# Fitting a nanobody to a helical Staphylococcus protein

A surface built from helices offers a binder a mix of greasy and charged side chains. The chemical problem at this site, on a pathogenicity island family protein from Staphylococcus, was to cover leucines, isoleucines and valines while leaving the nearby charges with either water or a partner.

Target sequence: MADDNIDDHIVKNHLEMIVDQVANDKEFYIFDSLIQGRSFKDISNVLECSEQSVRLWYETLLDKIVEVIE

Starting nanobody (VHH): QVQLQESGGGLVQPGGSLRLSCAASGGTGDIEFMSWVRQAPGEGREWVSSILVGGGLEFYADSVKGRFTIARDNVKNTLYLLMDSLKSDDTAVYYCAKILLMRHSGFSFHWGQGTQVTVSS

Computed backbone of the complex, before any changes:
């Protein structure tokens, strides 16, 4: 609990800038929400879709990022 | 559970060199983004360098570009920061950070405890 972890946007923001280069708007929203600590369920409620749809979009984004790395 | 432990800090003269290590244990992910962040006494945190593991995409703050090199040994699961041409302004506690992106469980973020680098004549 008294963890000295630097929960700081400084690292997350750099990753988000990279992700934004390959993500569409919905994928980026999902990614941004996840790294802010929201669950797939919470995101699905906001987007008014199934949790499985949110997971598929996230997986698609991960595939896009892997392709850029490779 | 992911654990990060930094080492390799110390006292060095201006113009000197150091190699920092960040040994990682636990968790793996589909994508790993690892970073070095430093904090000088009485100052905020400053991003230093990052790597997207697997593709070798390396990123550096302007203040360290050309002097610092980030590298990853995948076999040892260890992140390195090779620091050359050290200046007094590089004096700080250096922290390792890791972001894991995982298909079914989402995202996790982890910090180490830091290692002190002191550059003094």
């Amino acid at each position: 609990m008294a963890d000295d972890n630097i929960d700081d946007h400084i690292v997350k923001n750099h990753l988000e800038m990279i992700v934004d280069q390959v993500a569409n708007d919905k994928e980026f929203y999902i990614f941004d929400s996840l790294i802010q600590g929201r669950s797939f369920k919470d995101i699905s409620n906001v987007l008014e879709c199934s949790e499985q749809s949110v997971r598929l979009w996230y997986e698609t984004l991960l595939d896009k990022i892997v392709e850029v790395i490779e | 559970q992911v654990q990060l432990q930094e080492s390799g800090g110390g006292l060095v003269q201006p113009g000197g060199s150091l190699r920092l290590s960040c040994a990682a244990s636990g968790g793996t992910g589909d994508i790993e983004f690892m970073s070095w962040v430093r904090q000088a006494p009485g100052e905020g945190r400053e991003w230093v360098s990052s790597i997207l593991v697997g593709g070798g995409l390396e990123f550096y703050a302007d203040s360290v570009k050309g002097r610092f090199t980030i590298a990853r040994d995948n076999v040892k699961n260890t992140l390195y920061l090779l620091m050359d041409s050290l200046k007094s302004d590089d004096t700080a506690v250096y922290y390792c950070a890791k972001i894991l992106l995982m298909r079914h469980s989402g995202f996790s973020f982890h910090w180490g405890q830091g290692t002190q680098v002191t550059v003094s004549s």

All structures and binding effects were computed, and none was measured. Numbering is sequential along each chain, rather than by an antibody scheme. Each mutant was built on the current lead, initially the starting nanobody, and its changes were kept only if it took over that role.

## Leu101Tyr/Ser105Thr/Gly106Arg/Phe109Leu

In the binder's CDR3 loop, Leu101 lay against target Phe31 and Leu62, Ser105 grazed Phe40, the Gly106 backbone hydrogen-bonded to Tyr58, and Phe109 covered Val11 and Lys12. Changing all four was strongly disfavored by the calculation. No reliable binding mode emerged, so the contacts could not identify a culprit.

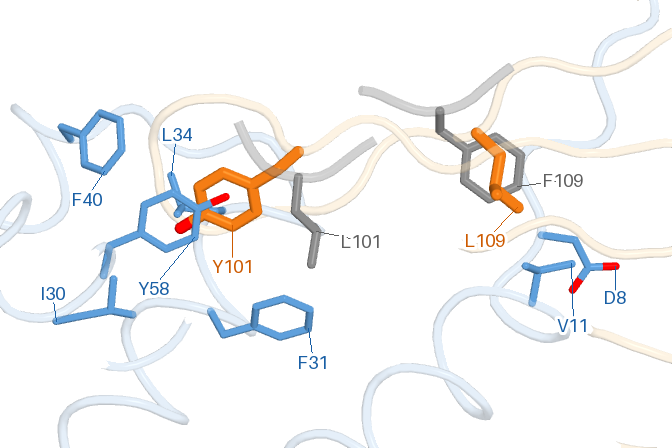
Leu101Tyr/Phe109Leu is overlaid on the lead's pose near target Val11, Phe31 and Tyr58, with old side chains gray, new ones orange and target residues blue. Here and below, any dashes link polar atoms that lie close in one sampled model; the description keeps to bonds found in a majority of the models.

## Ser35Arg/Phe109Met

Ser35 in CDR1 and Phe109 in CDR3 both touched target Val11, with Phe109 also reaching Lys12. Predicted affinity fell sharply, and the mutant could not be placed with confidence. Arginine may have been too large for the serine's space, though it was not tested alone.

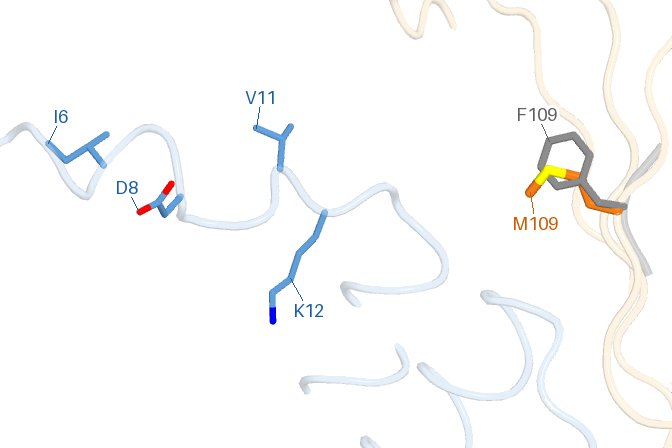
Phe109Met is shown beside target Ile6, Asp8, Val11 and Lys12.

## Gly55Trp/Ile99Leu

Gly55 in CDR2 skimmed target Ile69, while Ile99 in CDR3 sat against Val11, Lys12 and Leu15. This pair came out behind in the prediction. Tryptophan reached target Ile65 and Ile69, but leucine kept only Leu15, and binder Phe109 and Trp111 lost Lys12 and Val11, respectively. Looser packing along that helix may have outweighed the gain.

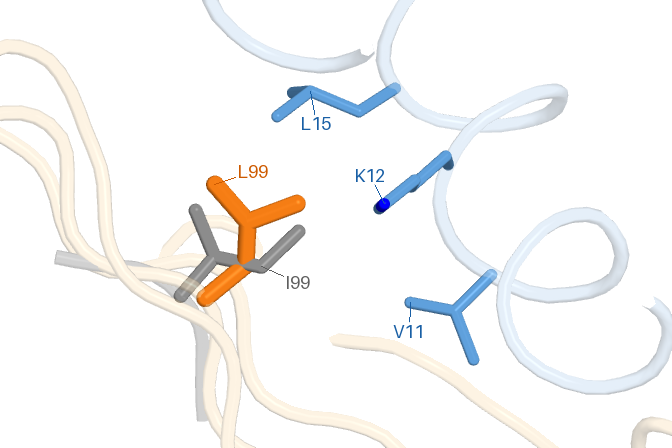
Ile99Leu is shown against target Val11, Lys12 and Leu15.

## Leu52Val/Ile99Leu

The same change at Ile99 was paired with shortening CDR2's Leu52, which rested on target Ile69. The combination was predicted to be about neutral, and the lead stayed. Val52 retained target Ile69, while Leu99 again held only Leu15, suggesting that Ile99Leu alone did not explain the previous decline.

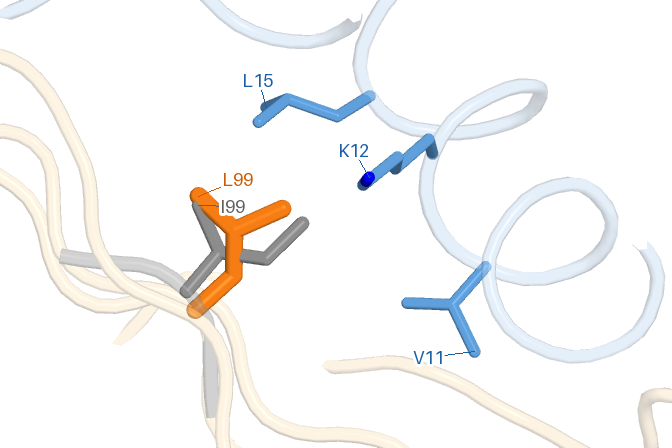
Ile99Leu appears with target Val11, Lys12 and Leu15.

## Phe33Val/Gly54Trp

Phe33 in CDR1 spanned target Val11, His14, Leu15 and Ile18, whereas Gly54 in CDR2 hardly reached Ile69. Predicted affinity decreased steeply, and the model found no convincing complex. Losing the broad ring, crowding CDR2, or both could have been responsible.

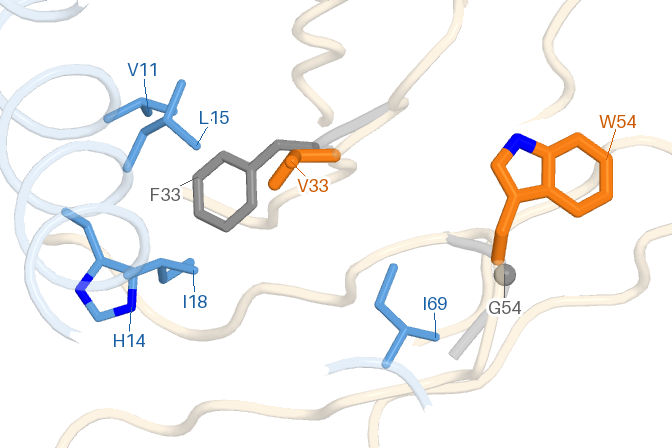
Phe33Val/Gly54Trp is shown with target Val11, His14, Leu15, Ile18 and Ile69.

## Gly55Arg/Ser105Ala/Gly106Ala/Phe107Gly

CDR3's Phe107 pressed against target Lys12, Leu34 and Ile35, and Gly106 bonded to Tyr58, while Gly55 and Ser105 only brushed Ile69 and Phe40. The calculation disfavored this mutant. The new arginine formed a salt bridge with target Glu70, but binder positions 105 to 107 made only glancing contacts. The added charge pair probably could not repay the lost packing and hydrogen bond.

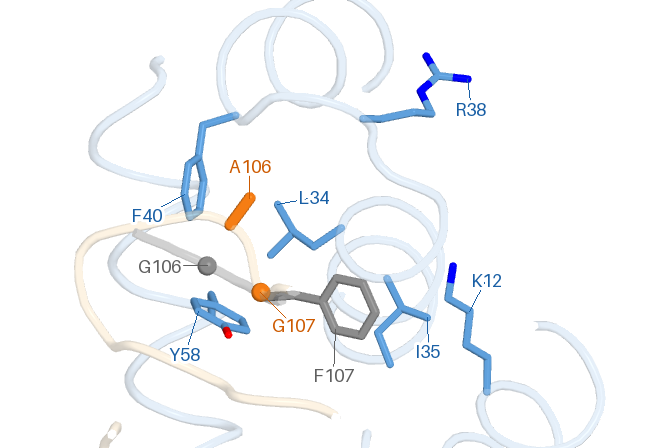
Gly106Ala/Phe107Gly is shown near target Lys12, Leu34, Ile35 and Tyr58.

## Phe33Leu/Gly55Phe

Leucine replaced the binder ring covering target Val11, His14, Leu15 and Ile18, and phenylalanine replaced the glycine near Ile69. Predicted affinity fell. Phe55 gained target Val66, Ile69 and Glu70, but Leu33 scarcely reached Val11 and Leu15. Hydrophobicity alone seemed insufficient at position 33 without a ring's reach.

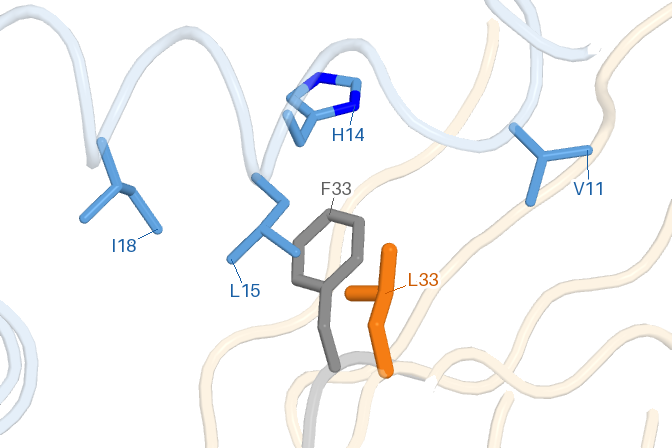
Phe33Leu is shown facing target Val11, His14, Leu15 and Ile18.

## Phe59Asp

Phe59 in CDR2, which leaned on target Ile18, became a small, negatively charged aspartate. Predicted affinity rose, making this the current lead. Asp59 had no persistent target contact, so the contacts did not explain the gain.

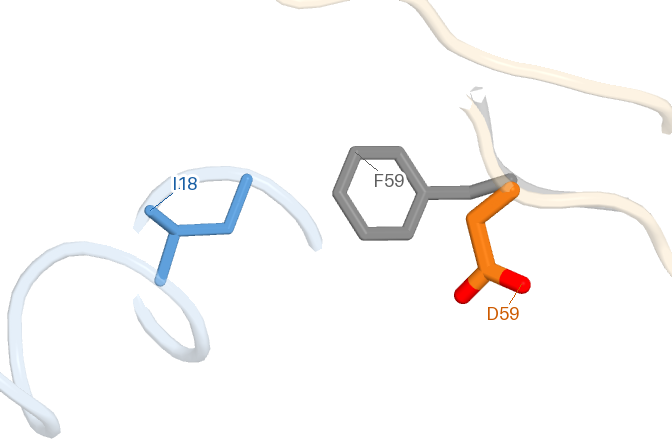
Phe59Asp is shown beside target Ile18.

## Leu52Phe/Phe107Ile

Binder Leu52 touched only target Ile69, and Phe107 lay on Lys12, Leu34 and Ile35. The mutant came out ahead in the prediction, and both changes joined Asp59 in the current lead. Phe52 bridged two target helices, reaching Leu15 and Ile18 as well as Ile69. Ile107 kept target Leu34 and Ile35 and traded Lys12 for Phe31 and Tyr58. Both plausibly fitted the hydrophobic surface better, although their shares could not be separated here.

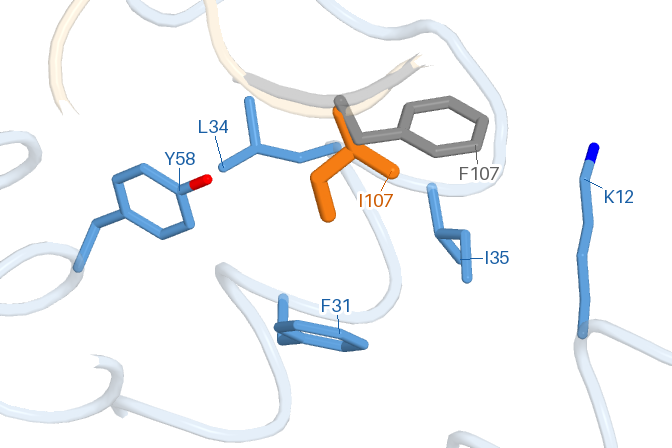
Phe107Ile is shown among target Lys12, Phe31, Leu34, Ile35 and Tyr58.

## Phe33Tyr/Leu57Lys/Arg103Lys/Phe109Leu

In the current lead, Phe33 touched target Val11 and Leu15, and CDR2's Leu57 met Val68 and Ile69. CDR3's Arg103 lay on target Leu62 and paired with Asp63, while Phe109 covered Asp8, Val11 and Lys12. The set was predicted to be beneficial, and all four changes were carried forward.

Tyr33 added target Ile18, and Lys103 added Glu59 while preserving the salt bridge. Lys57 kept only target Ile69, and Leu109 kept Asp8 and Lys12. Wider coverage from positions 33 and 103 may have helped, but no change was isolated.

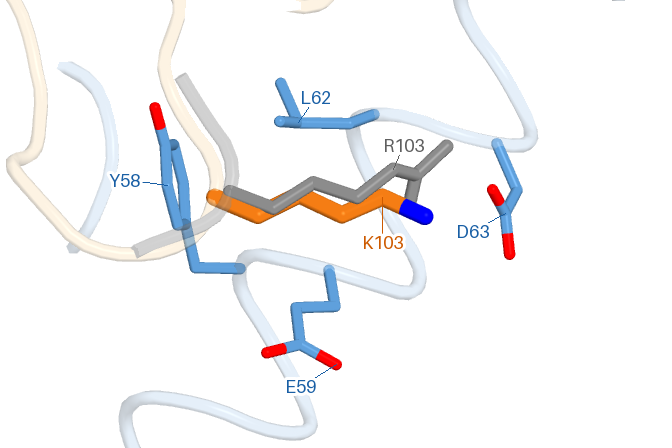
Arg103Lys is shown with target Tyr58, Glu59, Leu62 and Asp63.

## Gly55Ile/Ile99Phe/Gly106Tyr/Ile107Val

Binder Gly55 bordered target Ile69, and Ile99 met Val11, Lys12 and Leu15. Gly106 bonded to target Tyr58, which Ile107 touched along with Phe31, Leu34 and Ile35. Predicted affinity fell a long way. Ile55 gained target Val66, Ile69 and Glu70, and Phe99 swapped Val11 for Ile35, but Tyr106 lost the hydrogen bond and Val107 held only Ile35. The redistributed bulk probably unseated CDR3.

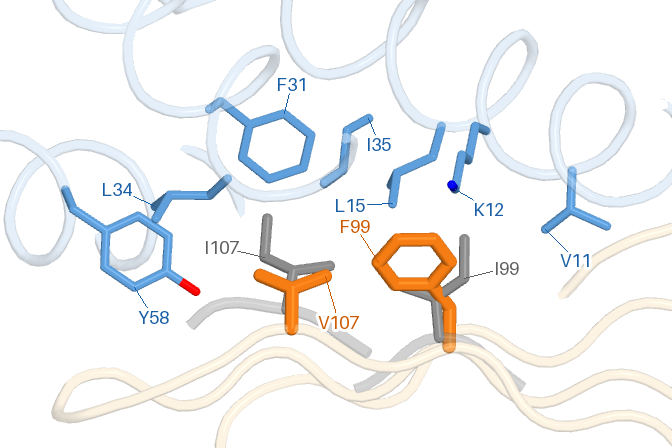
Ile99Phe/Ile107Val is shown amid target Val11, Leu15, Phe31, Ile35 and Tyr58.

## Phe52Val

Binder Phe52, now contacting target Leu15, Ile18, Ile65 and Ile69, was cut down to valine. This was predicted to be strongly deleterious. Val52 reached only target Ile69. As a single change, it gave good reason to infer that the ring's bridge between helices mattered.

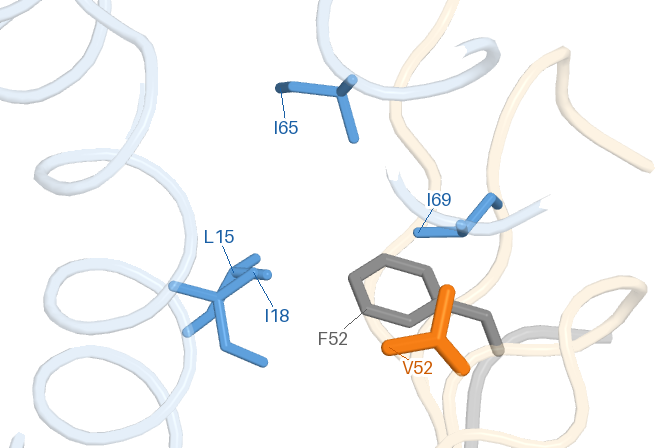
Phe52Val is shown with target Leu15, Ile18, Ile65 and Ile69.

## Tyr33Val

Valine replaced binder Tyr33, which lay across target Val11, Leu15 and Ile18. The mutant came out far behind in the prediction. Val33 merely grazed target Leu15, and binder Phe52 lost Ile65, suggesting that the tyrosine both covered the helix and supported the other ring.

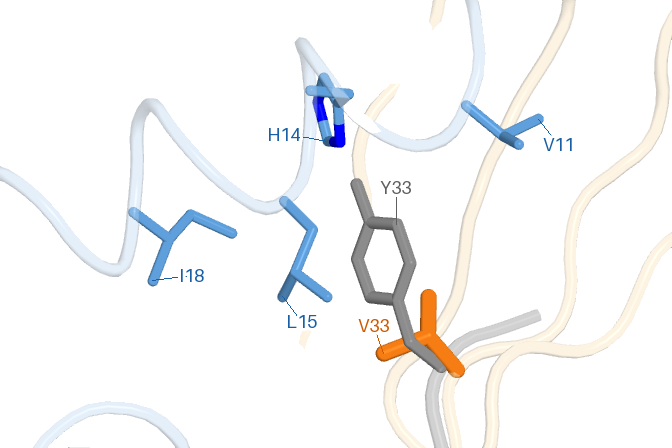
Tyr33Val is shown against target Val11, His14, Leu15 and Ile18.

## Phe52Leu/Ile107Tyr

The binder's helix-bridging Phe52 reverted to leucine, and tyrosine replaced Ile107 among target Phe31, Leu34, Ile35 and Tyr58. Predicted affinity decreased greatly. Leu52 retained only target Ile69. Tyr107 hydrogen-bonded to target Lys12 and the Ile35 backbone but left Phe31 and Tyr58, and binder Met102 lost its backbone bond to Tyr58. The new polar contacts apparently could not offset these losses.

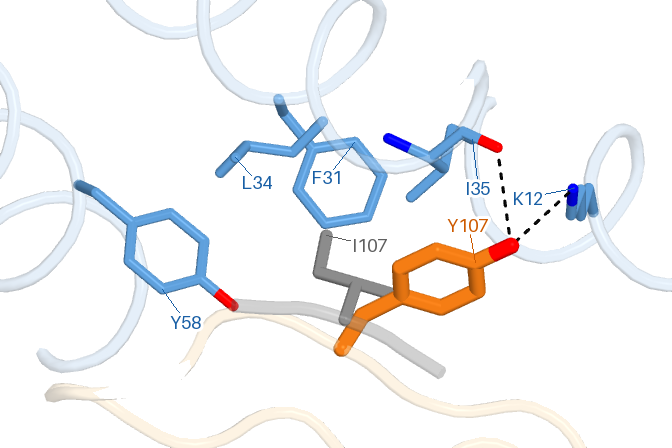
Ile107Tyr is shown among target Lys12, Phe31, Leu34, Ile35 and Tyr58.

## Ile99Val/Leu109Tyr

Binder Ile99 touched target Val11, Lys12 and Leu15, and Leu109 touched Asp8 and Lys12. The pair was disfavored by the calculation. Val99 kept only target Leu15, Tyr109 settled on Val11 and Lys12, and framework Trp111 lost its hydrogen bond to Asp8. Shrinking one side chain while enlarging the other may have shifted the fit along this helix.

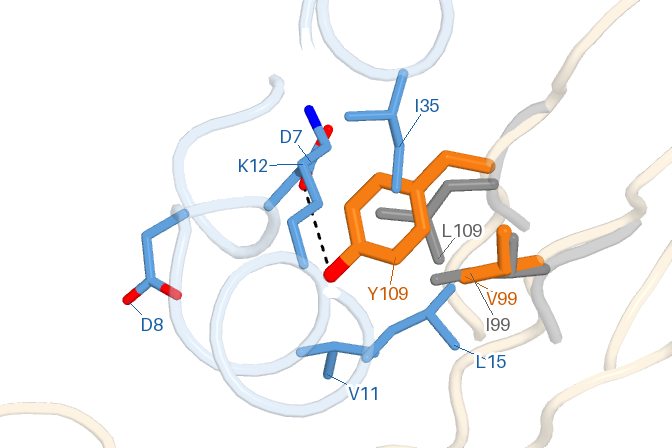
Ile99Val/Leu109Tyr is shown near target Asp8, Val11, Lys12 and Leu15.

## Tyr33Phe/Phe52Tyr/Lys57Arg/Ile107Met

Binder Tyr33 and Phe52 shared target Leu15 and Ile18, Lys57 touched Ile69, and Ile107 occupied the patch around Phe31 and Tyr58. With these chemically similar replacements, predicted affinity fell sharply. Phe33 traded target Ile18 for His14, Tyr52 lost Leu15 and Ile65, Arg57 made only faint contacts, and both Met107 and Met102 lost Tyr58. Several small mismatches may have accumulated.

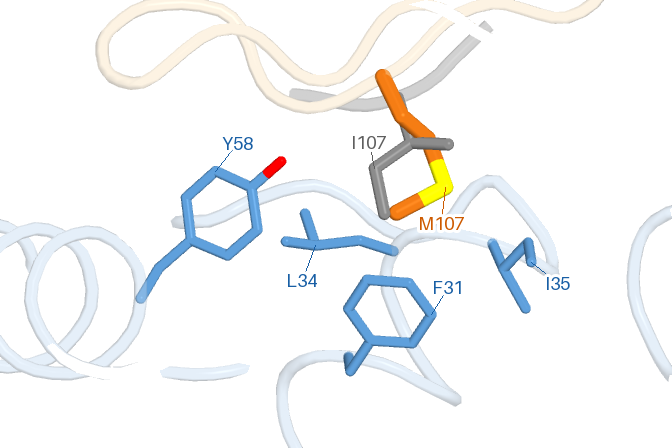
Ile107Met is shown with target Phe31, Leu34, Ile35 and Tyr58.

## Gly55Ser/Ile99Val/Met102Gly/Leu109Tyr

The changes at binder Ile99 and Leu109, both in contact with target Lys12, returned alongside changes at Gly55, near Ile69, and Met102, bonded to Tyr58. The mutant came out behind in the prediction. Ser55 and Tyr109 hydrogen-bonded to the target backbone at Ile69 and Asp8, and Gly102 kept the Tyr58 bond, which needed no side chain. However, Val99 held only target Leu15, Tyr33 lost Ile18 and Phe52 lost Ile65, so thinner packing was a plausible cause.

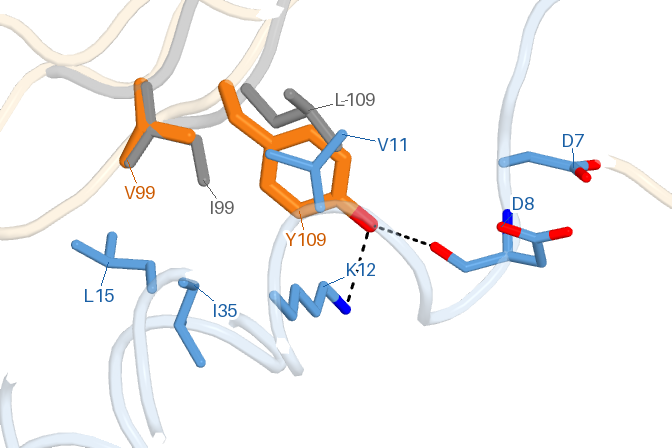
Ile99Val/Leu109Tyr appears beside target Asp8, Val11, Lys12 and Leu15.

## What this target wants from a binder

The best design carried Phe33Tyr/Leu52Phe/Leu57Lys/Phe59Asp/Arg103Lys/Phe107Ile/Phe109Leu. It came out far ahead of the start in the prediction, with a confidently modelled interface.

Final sequence: QVQLQESGGGLVQPGGSLRLSCAASGGTGDIEYMSWVRQAPGEGREWVSSIFVGGGKEDYADSVKGRFTIARDNVKNTLYLLMDSLKSDDTAVYYCAKILLMKHSGISLHWGQGTQVTVSS

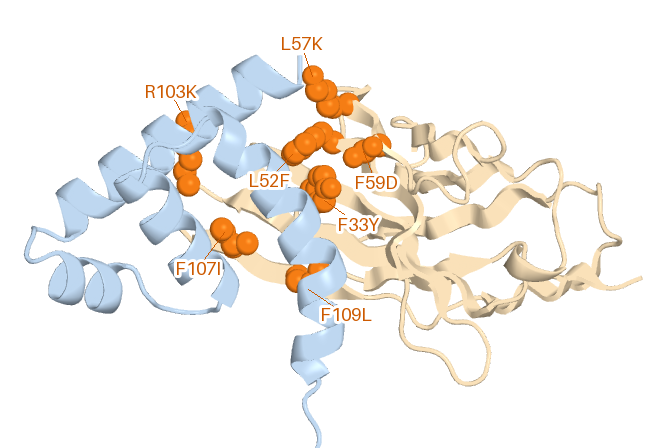
The final complex is shown with the target pale blue, the binder pale orange and side chains that differ from the start as orange spheres.

The predictions favored aromatic rings at binder positions 33 and 52: tyrosine across target Val11, Leu15 and Ile18, and phenylalanine linking Leu15 and Ile18 to Ile65 and Ile69. Single changes supported both, as well as aspartate over phenylalanine at binder position 59.

Evidence in CDR3 came from combined changes. The favored loop placed Ile99 on target Val11, Lys12 and Leu15, and Ile107 on Phe31, Leu34, Ile35 and Tyr58. It also offered a positive charge at 103 to target Asp63, and backbone hydrogen bonds from Met102 and Gly106 to Tyr58.

The predictions argued against shrinking either ring and, less directly, against bulky residues at binder positions 35 and 106. Extra contacts from binder position 55 never brought a predicted gain in mutants that also gave up packing elsewhere.